A cysteine on a strand of the target, a PhnB-like domain-containing protein from Bacillota, sits in the middle of the site where this nanobody is modelled. Leucines and a methionine flank it, with charged residues around the rim. Every structure and outcome here comes from computation, and no affinity has been measured.

Target: MPILIPTFNFSGKCEEALKLYQKAFDAKLLCMLRYSDADKRDYHWELTEEQKKYVYHSELLIGNQRIMLSDNIDVPFMTSYATFLTVIFDTKEEVQKAYDVLKENSTTIYPLDSTTYSSCRVVFIDKFGFRWGLMTEQTER

Starting nanobody: QVQLVESGGGLVQVGGSLRLSCVVSGSRNKVFETGWYRQAPGKRREMVADIDPLGDIKYAGSVKGRFTISRDNAKKTSYLQMNNVKPEDTGVYYCRLDFLEPYWGQGTQVTVSS

This is the structural model for those sequences.
Amino acid sequence: MPILIPTFNFSGKCEEALKLYQKAFDAKLLCMLRYSDADKRDYHWELTEEQKKYVYHSELLIGNQRIMLSDNIDVPFMTSYATFLTVIFDTKEEVQKAYDVLKENSTTIYPLDSTTYSSCRVVFIDKFGFRWGLMTEQTER
Amino acid sequence: QVQLVESGGGLVQVGGSLRLSCVVSGSRNKVFETGWYRQAPGKRREMVADIDPLGDIKYAGSVKGRFTISRDNAKKTSYLQMNNVKPEDTGVYYCRLDFLEPYWGQGTQVTVSS
């Protein structure tokens, strides 16, 4: 049975993002491996001292969902907003808390408000360039 | 299969020192949250020290300033340096590795004698 795991790439900011997402989502840091400890057969360039500290692999647990995060420093990549993650919370207070943590230097797409299908919903691009939806599935209150 | 093996326990006099080791085998090359717990006779197992994958450390109040947790990622080994030990430190010390579920070692006995 396949398992789908969202994967995030950064350009040296992965550790900062790990700390921010742990706070925003009460996420558990399951594991981490820096480039300095990675198997040299898995990358094909000489590491600078700064690159040795970057995150080769890490995993967070948000609720019951594992996500993978790493610094991709060997090829350029682009962000795209066509694909993004939605995090569903039980309460408006949880949505607000997560957004308060993530909103610094973010770009709002849909401001924090109710909709016909959610009592509390916000859609934004965080400081690392990733698009998020945060919402309840409850429509009352 | 992930396995944890503790070593370094034994008899130590009050005020003395011991170093415990925990070797992790069967795991992939990743850094996990690891910790040391202890259980005195008739008591529940309690946290002594913990180090997360980023290197952030927590200690129980009763050991802070006397015990030091560390790790060697290349050797997949966690250490607990126990200094200035007290009779209250007597118990079985367990290594814990935490991922989706906890893994425990078999324990190593530490006995502090006066």

Numbering runs sequentially along each chain and follows no antibody scheme. At the start, the binder's CDR1 lies along the strand carrying the target's Cys31, and CDR2 reaches from that strand to a neighbouring helix. CDR3 meets the target's Lys28, Leu30, Leu61 and Arg66. Each mutant makes one change to the best design so far.

## Phe32 to Ile

The binder carrying Phe32 to Ile is predicted to bind far more weakly than the starting design. Phe32, in CDR1, packs against the target's Cys31, whereas the mutant cannot be placed reliably on the target. Isoleucine is still hydrophobic, so the likely loss is the flat ring, a good partner for a polarizable sulfur. Phe32 stays.

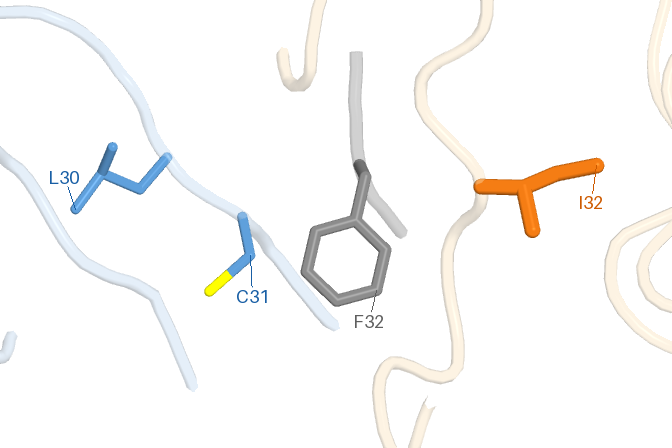
Phe32 to Ile, overlaid on the earlier design's pose near Leu30 and Cys31, with the old side chain gray, the new one orange and target residues blue. The close-ups each come from a single predicted structure, whose polar contacts are dashed; the text counts only contacts that most of the models share.

## Leu54 to Trp

For Leu54 to Trp against the starting design, the prediction is far worse. Leu54, in CDR2, rests on the target's Leu29 and on Glu15 and Lys19 of the helix. With tryptophan there is no trustworthy model of the complex. The indole may be too large for the space between helix and strand, and the change is dropped.

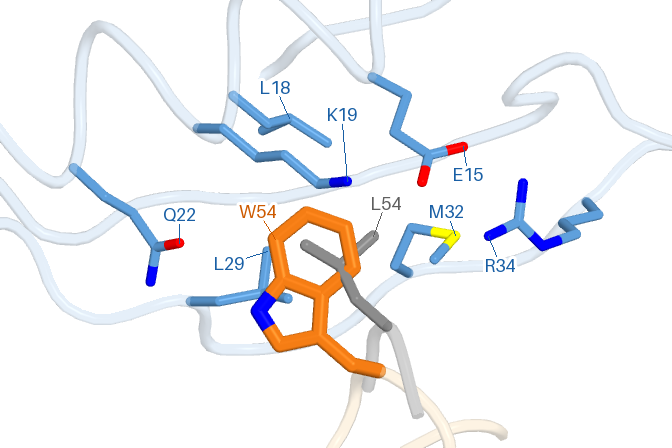
Leu54 to Trp, with target residues including Glu15, Lys19 and Leu29.

## Phe99 to Leu

Phe99 to Leu gives looser predicted binding than the starting design. In CDR3, Phe99 packs on the target's Leu30 and makes a backbone hydrogen bond to Lys28. Leucine only grazes those residues, and the binder's neighbouring Leu100 loses contact with the target's Arg66. The ring probably helps seat this stretch of the loop, so it is retained.

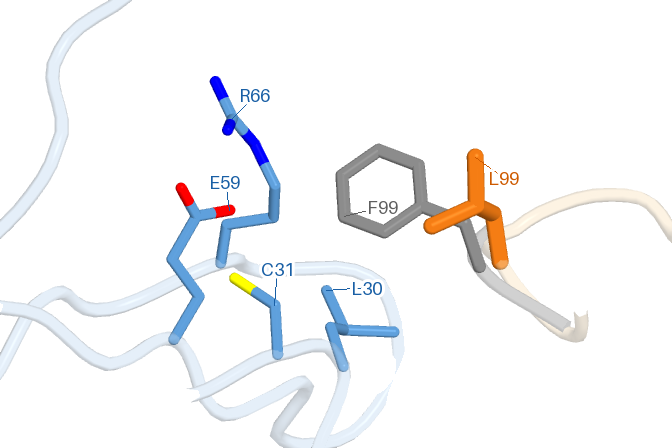
Phe99 to Leu, beside the target's Leu30, Cys31, Glu59 and Arg66.

## Val31 to Trp

With Val31 to Trp, the binder falls far below the starting design in predicted binding. Val31, in CDR1, hydrogen-bonds to the target's Met32, main chain to main chain. The mutant finds no convincing pose. Tryptophan has the same backbone groups to offer, so I suspect its side chain disturbs the loop shape or close approach that this bond needs. Valine remains.

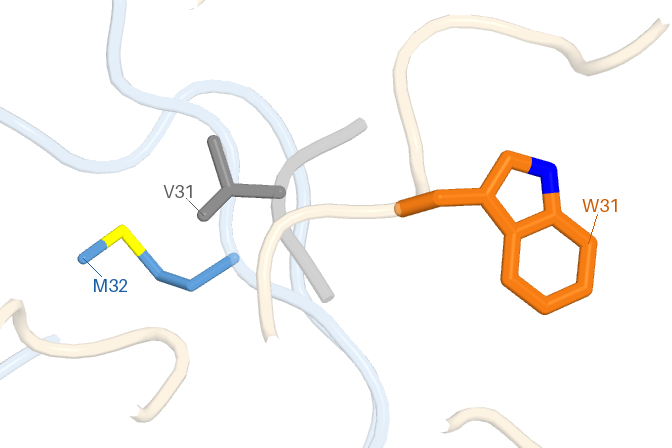
Val31 to Trp, next to the target's Met32.

## Phe32 to Trp

Set against the starting design, Phe32 to Trp is computed to be about equivalent. The indole makes only glancing contact with the target's Leu30 and Cys31, where phenylalanine packed on the cysteine.

Nearby, the binder's Val31 gains packing on the target's Leu33, and framework Asn73 on the target's Asp37. However, the binder's Asn29 loses its hydrogen bond to the Asp37 backbone, and its Lys30 comes close to the target's similarly charged Arg66. These shifts may cancel out, and the change is not kept.

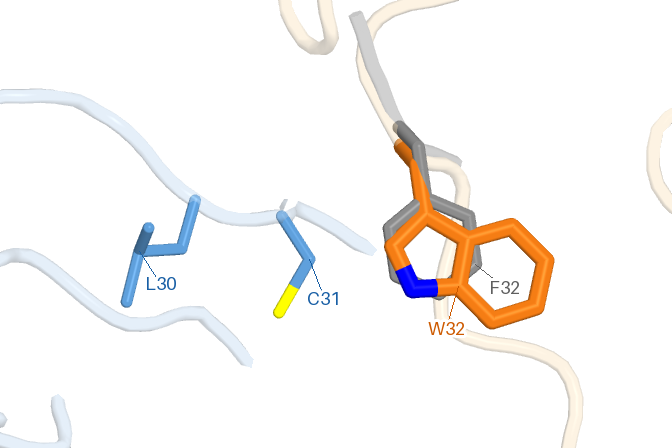
Phe32 to Trp, near the target's Leu30 and Cys31.

## Phe32 to Tyr

Phe32 to Tyr produces tighter predicted binding than the starting design. Tyrosine packs on the target's Cys31 just as phenylalanine does, and no new hydrogen bond to the target appears, so the contacts do not explain the gain. Taken together, the substitutions here suggest that the position needs an aromatic ring. This mutant becomes the best design so far.

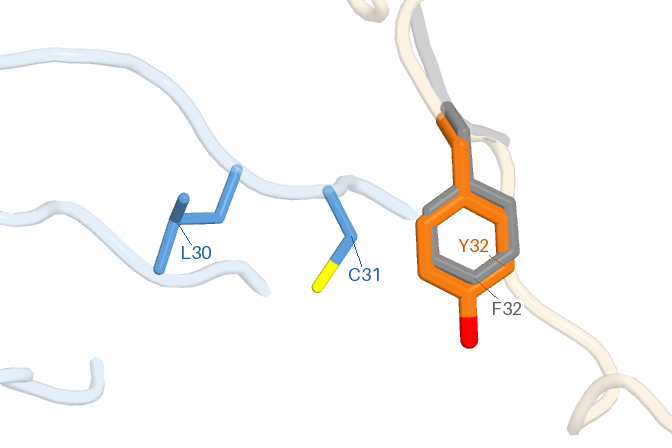
Phe32 to Tyr, with the target's Leu30 and Cys31.

## Pro53 to Phe

The binder with Pro53 to Phe is expected to perform far worse than the best design so far, now the Tyr32 design. There, Pro53 of CDR2 nestles against the target's Leu29, Cys31 and Met32. With phenylalanine, the binder's placement becomes uncertain. Proline is compact and restrains the backbone, and losing either property could matter. Pro53 stays.

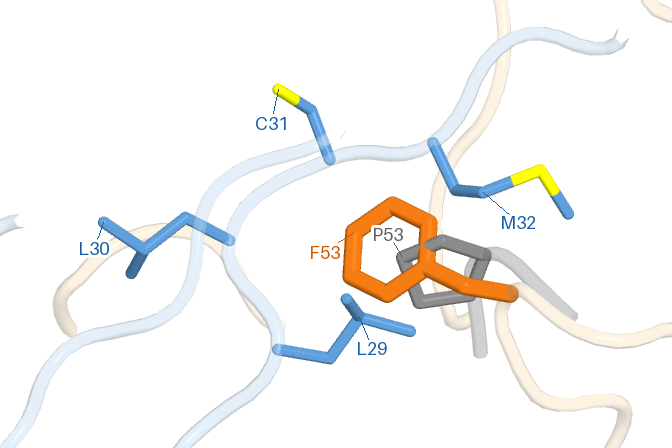
Pro53 to Phe, alongside the target's Leu29, Leu30, Cys31 and Met32.

## Leu54 to Phe

Leu54 to Phe comes out about level with the best design so far in predicted binding. The ring keeps leucine's contacts with the target's Glu15, Lys19 and Leu29, and also reaches Leu18 and Met32. The space apparently takes a phenyl ring, though not an indole, but touching more of the target brings no clear benefit. Leucine is retained.

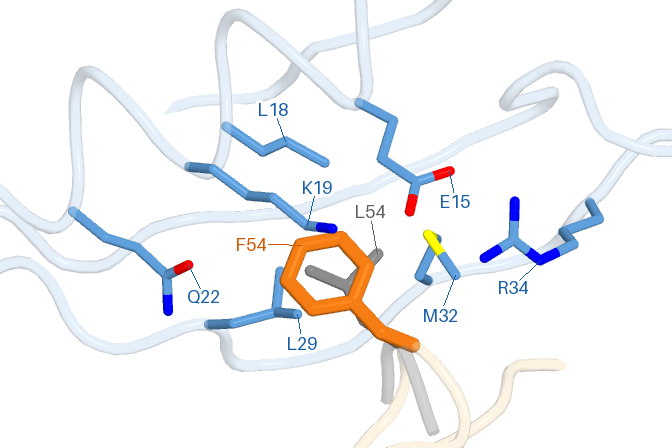
Leu54 to Phe, among target residues including Glu15, Leu18, Lys19, Leu29 and Met32.

## Leu100 to Lys

Leu100 to Lys loosens predicted binding relative to the best design so far. Leu100, in CDR3, packs on the target's Leu30, Leu61 and Arg66. Lysine keeps only the arginine contact and brings a positive charge close to it. Lost hydrophobic packing and charge repulsion probably both contribute, and the change is discarded.

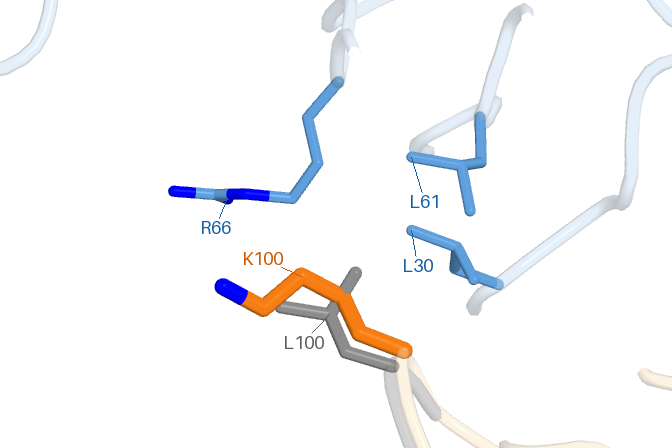
Leu100 to Lys, facing the target's Leu30, Leu61 and Arg66.

## Val31 to Asn

Carrying Val31 to Asn, the binder is predicted to underperform the best design so far. Asparagine hydrogen-bonds to the backbone of the target's Met32 and packs on Leu33, but valine's pairing of main chain with main chain is gone. The binder's Leu54 also loses contact with the target's Lys19. Valine's branching next to the backbone favors an extended conformation, which may be what that pairing needs. Val31 stays.

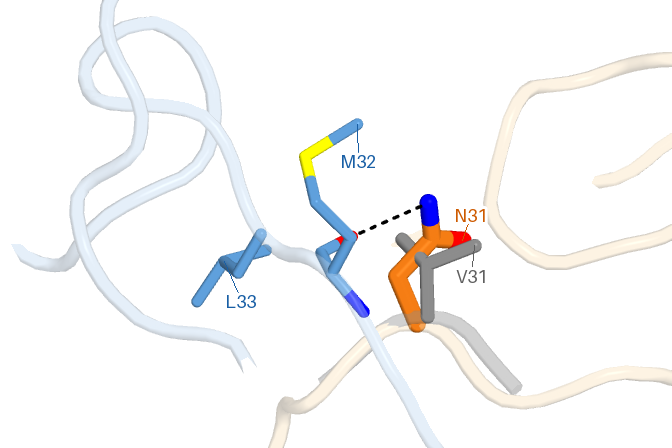
Val31 to Asn, beside the target's Met32 and Leu33.

## Pro53 to Met

For Pro53 to Met versus the best design so far, the computed result is far worse. Proline's packing on the target's Leu29, Cys31 and Met32 gives way to a complex with no dependable pose. Flexible methionine fares as poorly as phenylalanine, which again points to proline's small size or backbone restraint, without distinguishing them. Proline is kept.

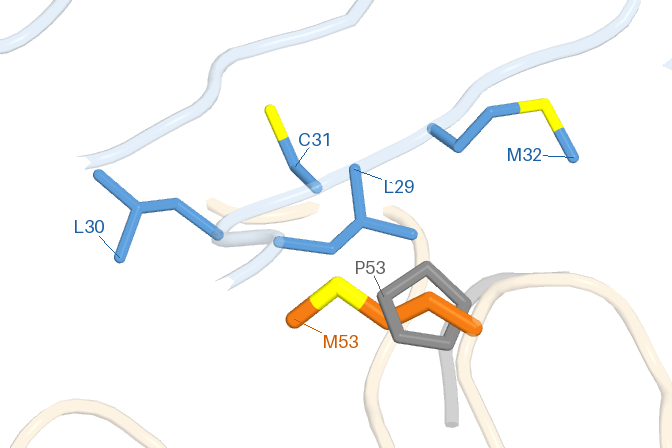
Pro53 to Met, near the target's Leu29, Leu30, Cys31 and Met32.

## Val31 to Leu

Val31 to Leu yields weaker predicted binding than the best design so far. Leucine preserves the main-chain bond to the target's Met32 and even packs on that residue, but the binder's Asn73 loses its hydrogen bond to the target's Asp37. The main-chain bond alone therefore seems insufficient. Tryptophan, asparagine and leucine all lack valine's compact, beta-branched shape, which may help position the surrounding binder. The change is dropped.

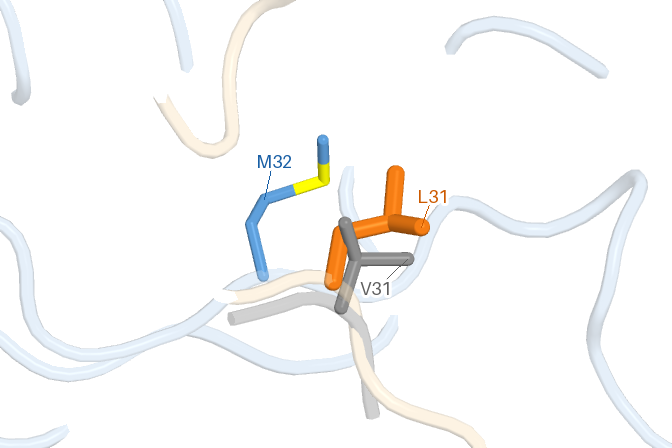
Val31 to Leu, with the target's Met32.

## Leu100 to Trp

The Leu100 to Trp mutant trails the best design so far in predicted binding. Tryptophan packs on the target's Leu61 but gives up Leu30 and Arg66, and the binder's Lys30 loses a hydrogen bond to the target's His57. Like lysine, it covers only part of the patch that leucine spans, so shape appears to matter along with hydrophobicity. Leu100 remains.

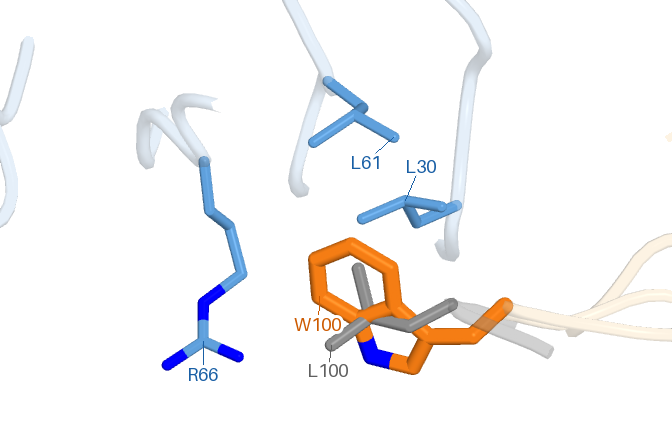
Leu100 to Trp, by the target's Leu30, Leu61 and Arg66.

## Phe99 to Tyr

Measured against the best design so far only by prediction, Phe99 to Tyr is better. Tyrosine preserves the backbone hydrogen bond to the target's Lys28 and the packing on Leu30, then adds packing and a hydrogen bond with Glu59. The likely explanation is that the ring supplies the support leucine could not, while the hydroxyl reaches a carboxylate. Tyr99 is carried forward with Tyr32.

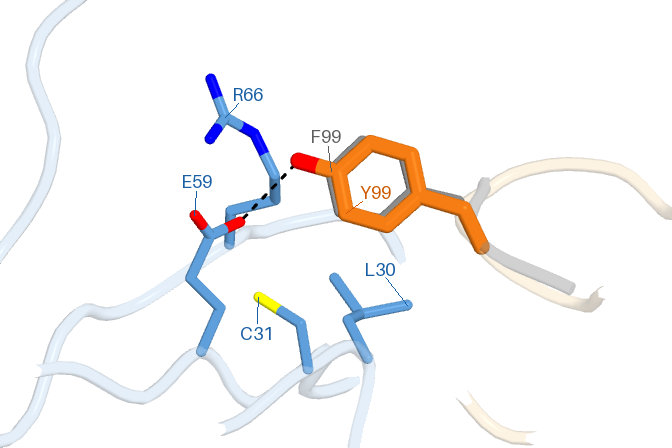
Phe99 to Tyr, with the target's Leu30, Cys31, Glu59 and Arg66.

## Lys30 to Val

Lys30 to Val produces tighter predicted binding than the best design so far. Lys30, in CDR1, packs on the target's Cys31 and His57, hydrogen-bonds to His57 and forms a salt bridge with Glu59. Valine keeps only the cysteine contact.

In the new model, however, the binder's Arg28 forms a salt bridge with Glu59, and its Tyr99 hydrogen-bonds to the target's Arg66 as well as Glu59. My inference is that the lysine's charge is replaceable, while valine may steady the extended loop and cost less to bury. Val30 is kept.

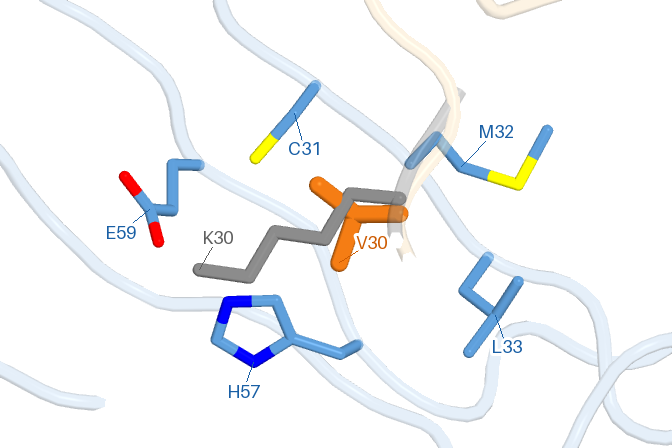
Lys30 to Val, among the target's Cys31, Met32, Leu33, His57 and Glu59.

## What the target wants

The best design overall combines Phe32 to Tyr, Phe99 to Tyr and Lys30 to Val. It is predicted to bind far better than the start, with a confidently modelled interface.

Final nanobody: QVQLVESGGGLVQVGGSLRLSCVVSGSRNVVYETGWYRQAPGKRREMVADIDPLGDIKYAGSVKGRFTISRDNAKKTSYLQMNNVKPEDTGVYYCRLDYLEPYWGQGTQVTVSS

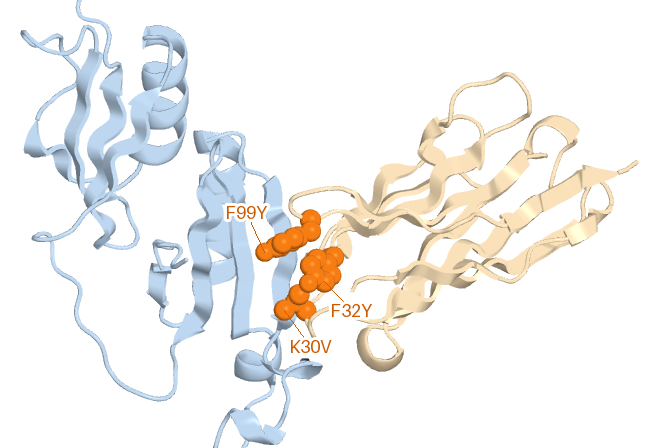
The final complex, with the target pale blue, the binder pale orange and the side chains that differ from the start as orange spheres.

The predictions favor a snug fit along the target's strand from Lys28 to Met32. Around its Cys31, the binder does best with valine at position 30, an aromatic at 32, preferably tyrosine, and proline at 53. Valine is favored at binder position 31, pairing with the target's Met32 backbone, and leucine or phenylalanine at 54, between strand and helix.

In CDR3, the models prefer tyrosine at 99, over the target's Leu30 and Glu59, and leucine at 100, spanning its Leu30, Leu61 and Arg66. The binder's Arg28, Asn73 and Asp98 make polar links to the target's Glu59, Asp37 and Lys28 respectively, though their importance is untested.

The predictions argue against losing the rings at binder positions 32 and 99, replacing Val31 or Pro53, placing tryptophan at 54 or 100, or putting lysine at 100 beside the target's Arg66. Extra contacts alone are a poor guide to predicted binding on this surface.